A phenylalanine flanked on both sides by arginine is the most distinctive feature of this site on phosphoglycerate mutase from Candidatus Pacearchaeota. It puts a greasy ring in the middle of positive charge, so a binder has to satisfy both. Nearby, a strand rich in aromatic residues offers an edge to pair with. Every structure and every verdict on binding below is computed; none has been measured.

Target sequence: MEIVFVRHAEKKEGDGDLELSEKGIQQAKNLAKRLSNEHFDEIYCSGLKRAIETSNFISGELKLSLRIENSLNEFESNLLKIKEQEWDEKSKSHYGELKSFLEKFTNRAEEGKRILIIAHGITNRLILAILLELELKNLIRFRLLETAINEVYWMPKFGNWRLKYWNDVSHQPKELVEGKNKY

The phenylalanine is Phe142, its neighbours are Arg141 and Arg143, and the strand runs from Asn160 to Asp168. The binder is a 65-residue minibinder.

Starting design: MEKIIEVEGYEFKVVLEKVGDLVKAALLKKGKEHPMRLEFSENGPVTEEEAMEYIIILAKAMNRV

Here is the predicted structure of the unmutated complex.
Amino acid sequence: MEIVFVRHAEKKEGDGDLELSEKGIQQAKNLAKRLSNEHFDEIYCSGLKRAIETSNFISGELKLSLRIENSLNEFESNLLKIKEQEWDEKSKSHYGELKSFLEKFTNRAEEGKRILIIAHGITNRLILAILLELELKNLIRFRLLETAINEVYWMPKFGNWRLKYWNDVSHQPKELVEGKNKY
Amino acid sequence: MEKIIEVEGYEFKVVLEKVGDLVKAALLKKGKEHPMRLEFSENGPVTEEEAMEYIIILAKAMNRV
């Protein structure tokens, strides 16, 4: 099994569950073009607008039904910076739901499916940590750019997940990928 | 900077590049086609030495056997 997981395109500035910016729409179109030549069996996204809108560009190209999974929603607290024993009940519950969602893939990993997930910066780092059994504190500096593509794959011989690549934005021109000094 | 490192008996090629305050890394395990890319700008600047520590952690994750 292969799991491809992507950070959503840029949202509008402001608080709350906002839609994509004009830049985010262009990023999402470029992402969809990049993925249009790939085969996927299943597509999942977070329940937040920015992830759903990013995913709609992709699911339209691939002609696959989008599956919304609230366990993939962005975390309200940065769990990468907080010791697990200090997490609040909401964070513990959300992390447990994410872990349970990912276990379903591990349980059927030998089916040979190719899975696409559209989520968020914290959530995608947690996906990596859960599947590869990494310490969460070690991922705090593993920044993901908008529309960054990551891939893990199952190794039947070893019964574990391996990382293929991380933070691929080669589908975006430099001006659409965040640098502090770009307008 | 380019260098070859060994982590848990596996050879990797590491390329580090500083672009302003950003440290970019590419990590290629010997015999693989695709490098991993890391950007170390979240929560302030990261030195090349600190970047190598995170690269070693990630290399160990790739070596899961």
């Amino acid at each position: 099994m292969e799991i491809v997981f992507v950070r959503h395109a840029e949202k509008k500035e402001g608080d709350g569950d906002l839609e994509l910016s004009e830049k985010g729409i262009q990023q999402a179109k470029n992402l969809a073009k990049r993925l249009s030549n790939e085969h996927f069996d299943e597509i999942y996204c977070s329940g937040l607008k920015r992830a759903i809108e990013t995913s709609n560009f992709i699911s339209g190209e691939l002609k696959l039904s989008l599956r919304i999974e609230n366990s993939l929603n962005e975390f309200e607290s940065n769990l990468l910076k907080i010791k697990e024993q200090e997490w609040d009940e909401k964070s513990k519950s959300h992390y447990g739901e994410l872990k349970s969602f990912l276990e379903k893939f591990t349980n059927r990993a030998e089916e040979g499916k190719r899975i696409l997930i559209i989520a968020h910066g914290i959530t995608n780092r947690l996906i990596l940590a859960i599947l590869l059994e990494l310490e969460l504190k070690n991922l705090i500096r593993f920044r993901l750019l908008e529309t960054a593509i990551n891939e893990v794959y199952w190794m039947p011989k070893f019964g574990n997940w391996r990382l293929k690549y991380w933070n691929d934005v080669s589908h975006q021109p430099k001006e659409l990928v965040e640098g502090k000094n770009k307008y | 900077m380019e260098k070859i490192i060994e982590v848990e008996g596996y050879e990797f090629k590491v390329v580090l590049e500083k672009v302003g305050d950003l440290v970019k890394a590419a990590l290629l395990k010997k015999g693989k086609e695709h490098p991993m890319r890391l950007e170390f700008s979240e929560n302030g600047p990261v030195t090349e030495e600190e970047a190598m520590e995170y690269i070693i952690i990630l290399a160990k994750a790739m070596n899961r056997v």

In the starting model, the binder's strand 4 and the loop after it lie over Phe142, Leu145, Leu163 and Tyr165. Its helix 1 adds Tyr54, Ile57 and Leu58 around Asn138 and Phe142. Near the C-terminus, Arg64 pairs with the target's Glu133 and hydrogen-bonds to the backbone of Leu131 and Leu132. This design is the current lead going into round 1.

Round 1 tests M36N/Y54L/V65N. Met36, in strand 4, packs against Leu163 and Tyr165; Tyr54, in helix 1, covers Asn138, Arg141 and Phe142; Val65, in the C-terminal loop, only grazes the target. The three mutations together are predicted to make the binder bind the target better, and all are carried forward. Asn36 stays on Tyr165 and its side chain hydrogen-bonds to the backbone of Trp166. Leu54 keeps all three of its predecessor's contacts, and Asn65 packs on Phe158 while bonding to Asn160 and Arg162. The new polar contacts may help, but the round cannot divide the credit.

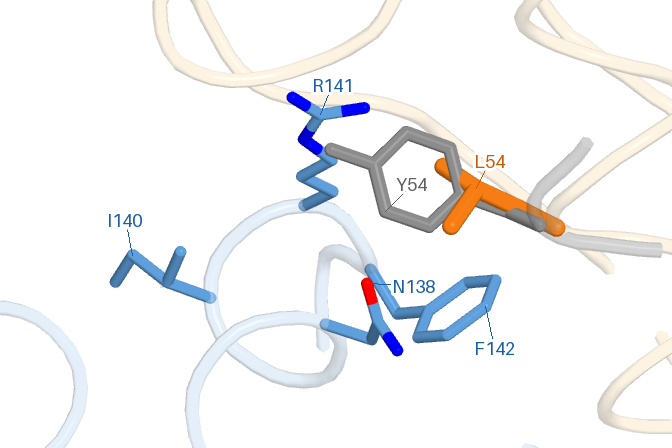
Y54L in helix 1, with the old side chain in gray, the new one in orange and the target's Asn138, Ile140, Arg141 and Phe142 in blue. Throughout, dashed lines are the polar contacts of just the one model drawn; a bond that most other predictions lack is treated as absent in the text.

Round 2 tests N43D. Asn43 sits in the loop after strand 4 and packs on the target's Ile140. For N43D and binding to the target, the predicted direction is neither up nor down, so the current lead stands. Asp43 turns to Lys81 and forms a salt bridge with it. Opposite charges suit each other there, but the gain is probably offset by the lost contact with Ile140.

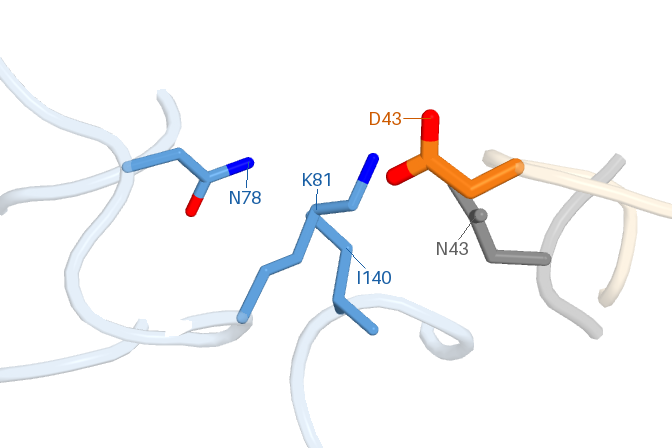
N43D in the binder's loop, with the target's Asn78, Lys81 and Ile140.

Round 3 tests L22I. Leu22 lies in strand 3, at the margin of the interface, where it makes only slight contact with the target's Arg143. After L22I, the binder is expected to bind as before, and the lead is unchanged. Ile22 has no steady contact with the target. A side chain that contributes so little can probably be exchanged for a similar one at no cost.

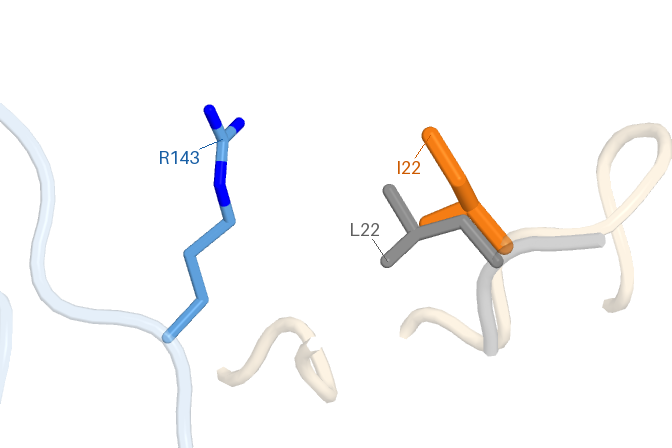
L22I in strand 3, with the target's Arg143.

Round 4 tests H34Y/F40D. His34, in strand 4, hydrogen-bonds to the target's Asp168, and Phe40, in the following loop, packs on Phe142. The pair is predicted to make the binder bind the target much worse, and neither mutation is kept. The model no longer places the binder with confidence, so there are no new contacts to read. Replacing an aromatic ring beside Phe142 with a charged aspartate is a plausible cause, though H34Y may share the blame.

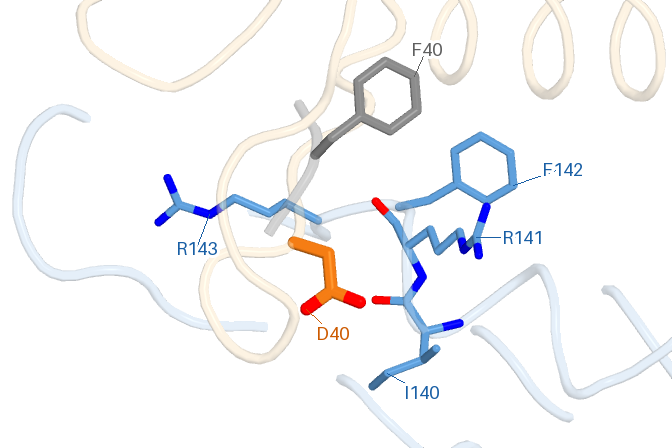
F40D, with the variant laid onto the earlier design's pose, near the target's Ile140, Arg141, Phe142 and Arg143.

Round 5 tests A61S. Ala61, in helix 1, packs on the target's Leu163 and shares a backbone-to-backbone hydrogen bond with it. For A61S and binding to the target, the predicted direction is downward, and alanine stays in the lead. No reliable placement emerges for the serine variant. The likeliest reason is polarity: serine puts a hydroxyl where a small greasy methyl faces leucine.

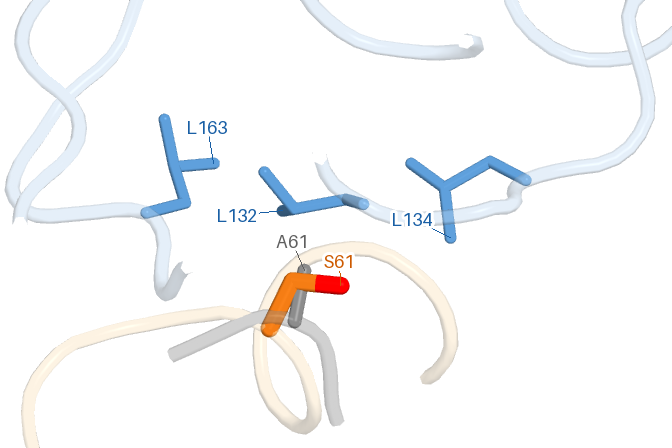
A61S in helix 1, with the target's Leu132, Leu134 and Leu163.

Round 6 tests P45R. Pro45, in the loop after strand 4, only just reaches the target's Arg141. After P45R, the binder is predicted to bind far more loosely, and proline is retained. The predicted pose is again too uncertain to interpret. Bringing a second positive charge up to Arg141 probably causes repulsion.

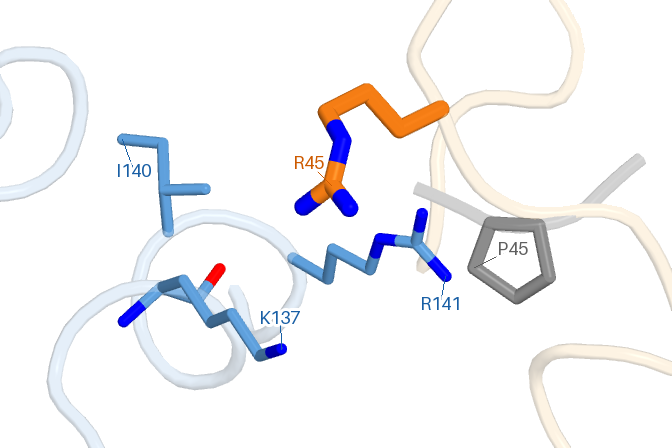
P45R, with the variant laid onto the earlier design's pose, near the target's Lys137, Ile140 and Arg141.

Round 7 tests P35V. Pro35 is in strand 4 and has no steady contact with the target. The mutation is predicted to make the binder bind the target better, and P35V joins the current lead. Val35 does not touch the target steadily either. Elsewhere, Leu58 now packs on Trp166, while Phe40 leaves Phe142 and Ser41 loses its hydrogen bonds to Ile140 and Arg141. These contacts do not account for the gain; valine may simply suit a strand better than proline does.

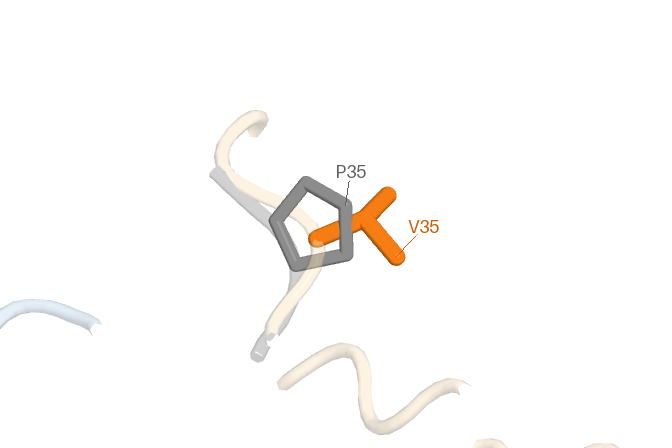
P35V in strand 4, where no target residue is close enough to be drawn.

Round 8 tests V46I/L54K. Val46, in the loop, packs on the target's Arg141, and Leu54, in helix 1, packs on Arg141 and Phe142. For this pair and binding to the target, the predicted direction is steeply downward, and the lead keeps valine and leucine. The binder moves to a different pose, in which Ile46 has no steady contact and Lys54 reaches Gly47 and Ile52. A lysine facing Arg141 would set like charges together, which may be why the original pose is abandoned, but V46I is not tested separately.

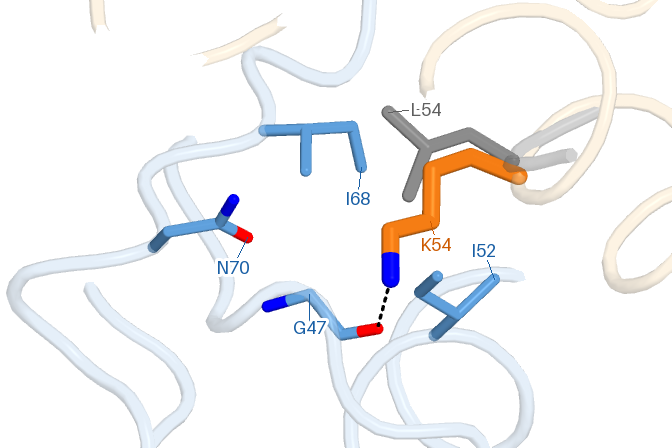
L54K, with the old binder laid onto the new pose, near the target's Gly47, Ile52, Ile68 and Asn70.

Round 9 tests H34L/N65D. His34 now packs on the target's Tyr165. Asn65 packs on Phe158, hydrogen-bonds through its backbone to Asn160 and also bonds to Arg162. After H34L/N65D, the binder is predicted to bind far more loosely, and both mutations are dropped. The model offers no trustworthy pose. Charge alone does not explain this, since aspartate should suit Arg162, and the round cannot say which mutation does the harm.

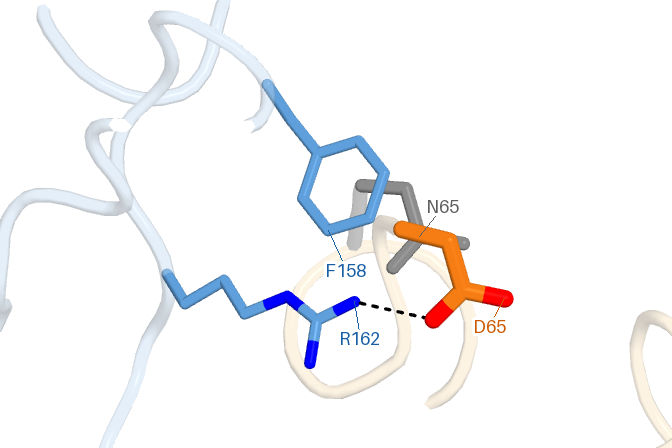
N65D in the C-terminal loop, with the target's Phe158 and Arg162.

Round 10 tests R64K. Arg64, in the C-terminal loop, is the busiest residue in the lead: its side chain hydrogen-bonds to the backbone of Leu132 and Trp161, packs on Leu132 and Asn160, and pairs with Glu133, while its own backbone bonds to Arg162. The mutation is predicted to make the binder bind the target worse, so arginine stays. Lys64 keeps the bonds to Leu132 and Arg162 but loses the rest. Lysine carries the same charge with fewer hydrogen-bonding groups, which probably explains the loss.

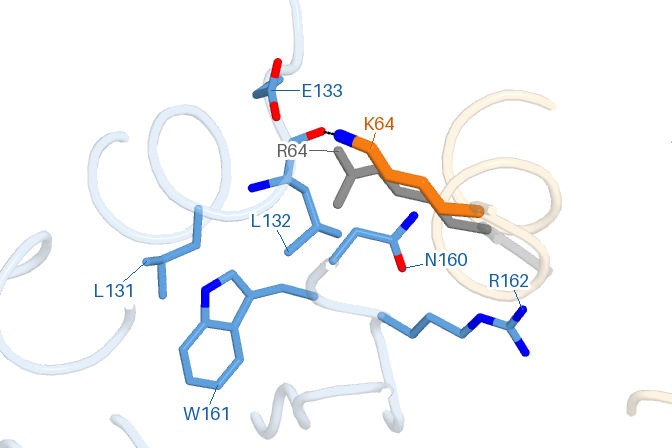
R64K, with the target's Leu131, Leu132, Glu133, Asn160, Trp161 and Arg162.

Round 11 tests E42R/L54Y/I57V. Glu42, in the loop, hydrogen-bonds through its backbone to the target's Arg141; Leu54 packs on Arg141 and Phe142; Ile57, also in helix 1, packs on Asn138 and Phe142. For the trio and binding to the target, the predicted direction is downward, and the lead is unchanged. The binder again shifts to another pose, with Tyr54 and Val57 around Ile52 and Arg42 close to Lys104. Putting arginine for glutamate near so much positive charge is a likely fault, but the three mutations are not separated.

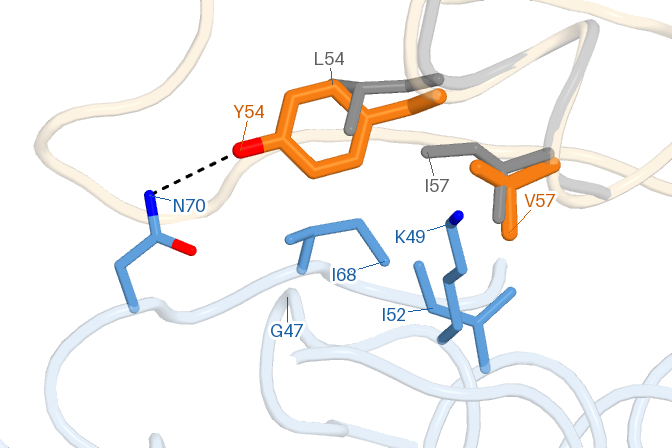
L54Y and I57V, with the old binder laid onto the new pose, near the target's Gly47, Lys49, Ile52, Ile68 and Asn70.

Round 12 tests N65Y. Asn65 still packs on Phe158 and bonds to Asn160 and Arg162. After N65Y, the binder is expected to bind as before, and asparagine stays in the lead. Tyr65 keeps the packing and the backbone bond to Asn160 but gives up the bond to Arg162. Its aromatic ring against Phe158 may make up the difference.

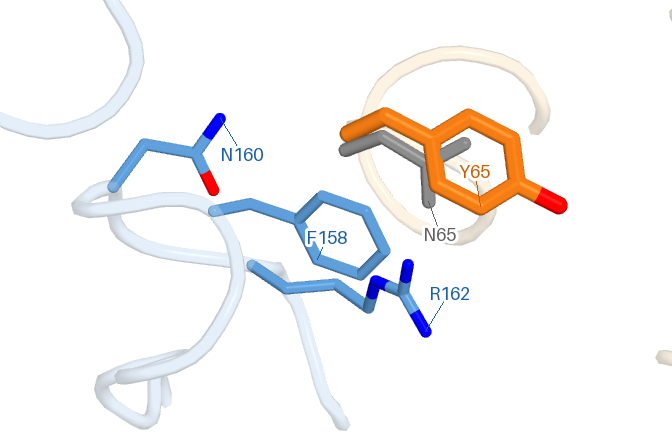
N65Y, with the target's Phe158, Asn160 and Arg162.

Round 13 tests N36G. Asn36, which arrived in round 1, packs on Tyr165 and hydrogen-bonds to the backbone of Trp166. The mutation is predicted to make the binder bind the target better, and glycine is carried forward. Gly36 itself hardly meets Trp166, but its neighbour Val35 gains a backbone-to-backbone hydrogen bond with that residue, while His34 leaves Tyr165 and Glu39 leaves Arg143. With no side chain at position 36, the two strands can perhaps pair more easily.

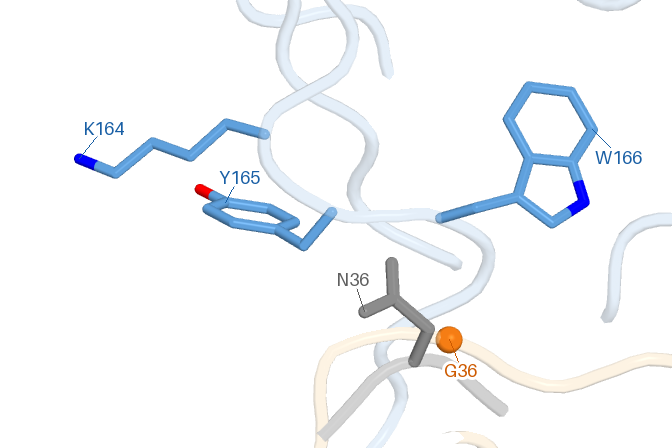
N36G in strand 4, with the target's Lys164, Tyr165 and Trp166.

Round 14 tests N65S. In the new lead, Asn65 packs on Phe158 and hydrogen-bonds to Arg162. For N65S and binding to the target, the predicted direction is flat, and the lead stands. Ser65 still packs on Phe158 and bonds through its backbone to Asn160, but the link to Arg162 is gone. That link is apparently not essential.

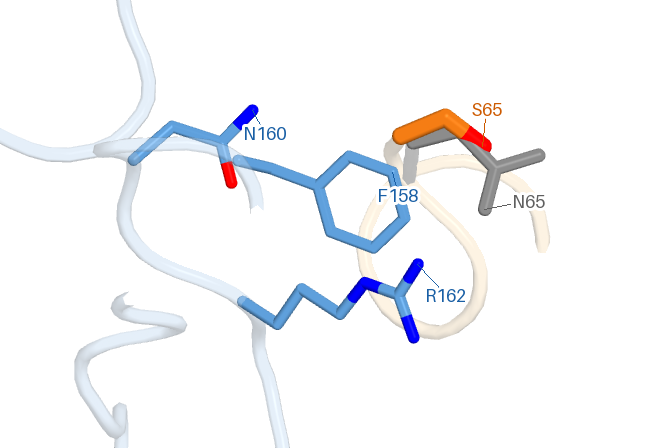
N65S, with the target's Phe158, Asn160 and Arg162.

Round 15 tests H34F/N43D. His34 now has no steady contact, and Asn43 makes only light contact with Arg141. After H34F/N43D, the binder is predicted to bind more tightly, and both mutations enter the current lead. Phe34 packs on Asp168. Asp43 forms salt bridges with Arg141 and Arg143, rather than with Lys81 as in round 2. A negative charge suits this arginine pair, but the share owed to H34F is unknown.

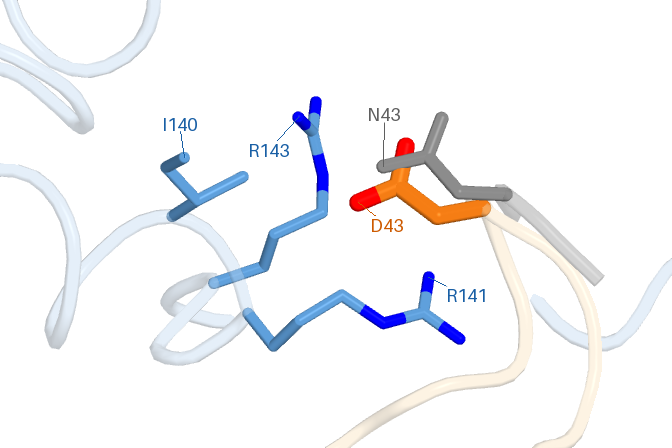
N43D in the later lead, with the target's Ile140, Arg141 and Arg143.

Round 16 tests R37Y/N65I. Arg37, in strand 4, uses its backbone to hydrogen-bond with Trp166 and Asn167, and Asn65 holds its usual place by Phe158. The pair is predicted to make the binder bind the target much worse, and both are rejected. Tyr37 and Ile65 keep only faint contacts, and Val35 loses its backbone bond to Trp166, although Glu39 gains a salt bridge with Arg143. The loss of strand pairing probably outweighs that gain.

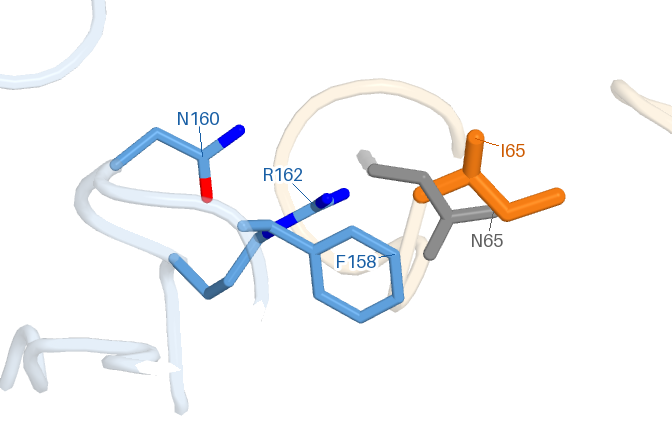
N65I, with the target's Phe158, Asn160 and Arg162.

Round 17 tests D43F. Asp43 holds the salt bridges to Arg141 and Arg143. For D43F and binding to the target, the predicted direction is level, and aspartate stays. Phe43 packs on Lys81, Ile140 and Arg141 instead, and Glu42 shifts its salt bridge from Arg143 to Arg125. Greasy contact here seems able to replace charge pairing.

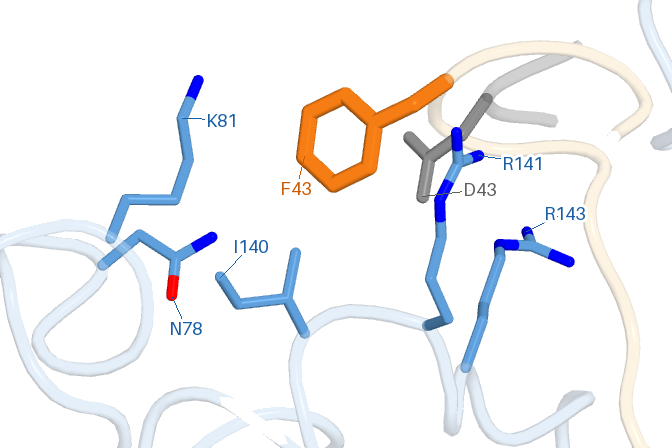
D43F, with the target's Asn78, Lys81, Ile140, Arg141 and Arg143.

Round 18 tests F34M/R37I/R64I. Phe34 packs on Asp168, Arg37 bonds through its backbone to Trp166 and Asn167, and Arg64 anchors the C-terminal loop. After these mutations, the binder is predicted to bind far more loosely, and none is kept. No dependable pose remains. Isoleucine at 64 can neither carry charge nor hydrogen-bond through its side chain, a probable contributor among three changes.

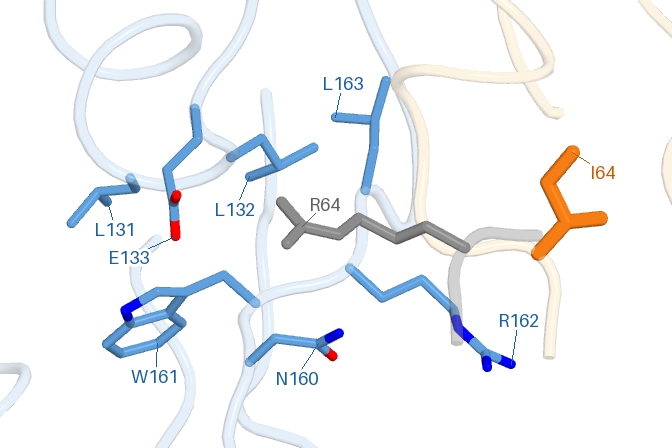
R64I, with the variant laid onto the earlier design's pose, near the target's Leu131, Leu132, Glu133, Asn160, Trp161, Arg162 and Leu163.

The best design overall is therefore the lead set in round 15, predicted to bind far better than the start. It carries H34F, P35V, M36G, N43D, Y54L and V65N.

Final design: MEKIIEVEGYEFKVVLEKVGDLVKAALLKKGKEFVGRLEFSEDGPVTEEEAMELIIILAKAMNRN

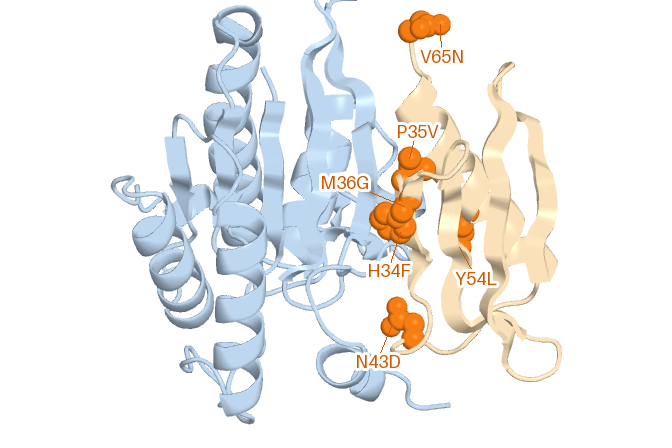
The whole final complex, with the target in pale blue, the binder in pale orange and the side chains that differ from the start as orange spheres.

What the predictions favor begins with the strand edge. Val35 and Arg37 pair through their backbones with Trp166 and Asn167, so this stretch needs residues that sit well in a strand: valine is preferred to proline at 35, and glycine to asparagine at 36. Phenylalanine at 34 belongs to a successful pair, while changes to Arg37 appear only in failed combinations.

Around Phe142, the site favors greasy side chains: Leu54, Ile57 and Leu58 from the helix, with Ala61 kept small and nonpolar against Leu163. Beside Arg141 and Arg143, it tolerates aspartate or phenylalanine at 43 but disfavors added positive charge, most clearly arginine at 45. Lysine at 54 and arginine at 42 are suspect too, though each was tested only in company.

At the C-terminal end, Arg64 is the anchor, and even lysine is a poorer substitute. Position 65 is more forgiving: asparagine, serine and tyrosine are predicted to serve equally well, while aspartate and isoleucine remain doubtful because they were never tested alone.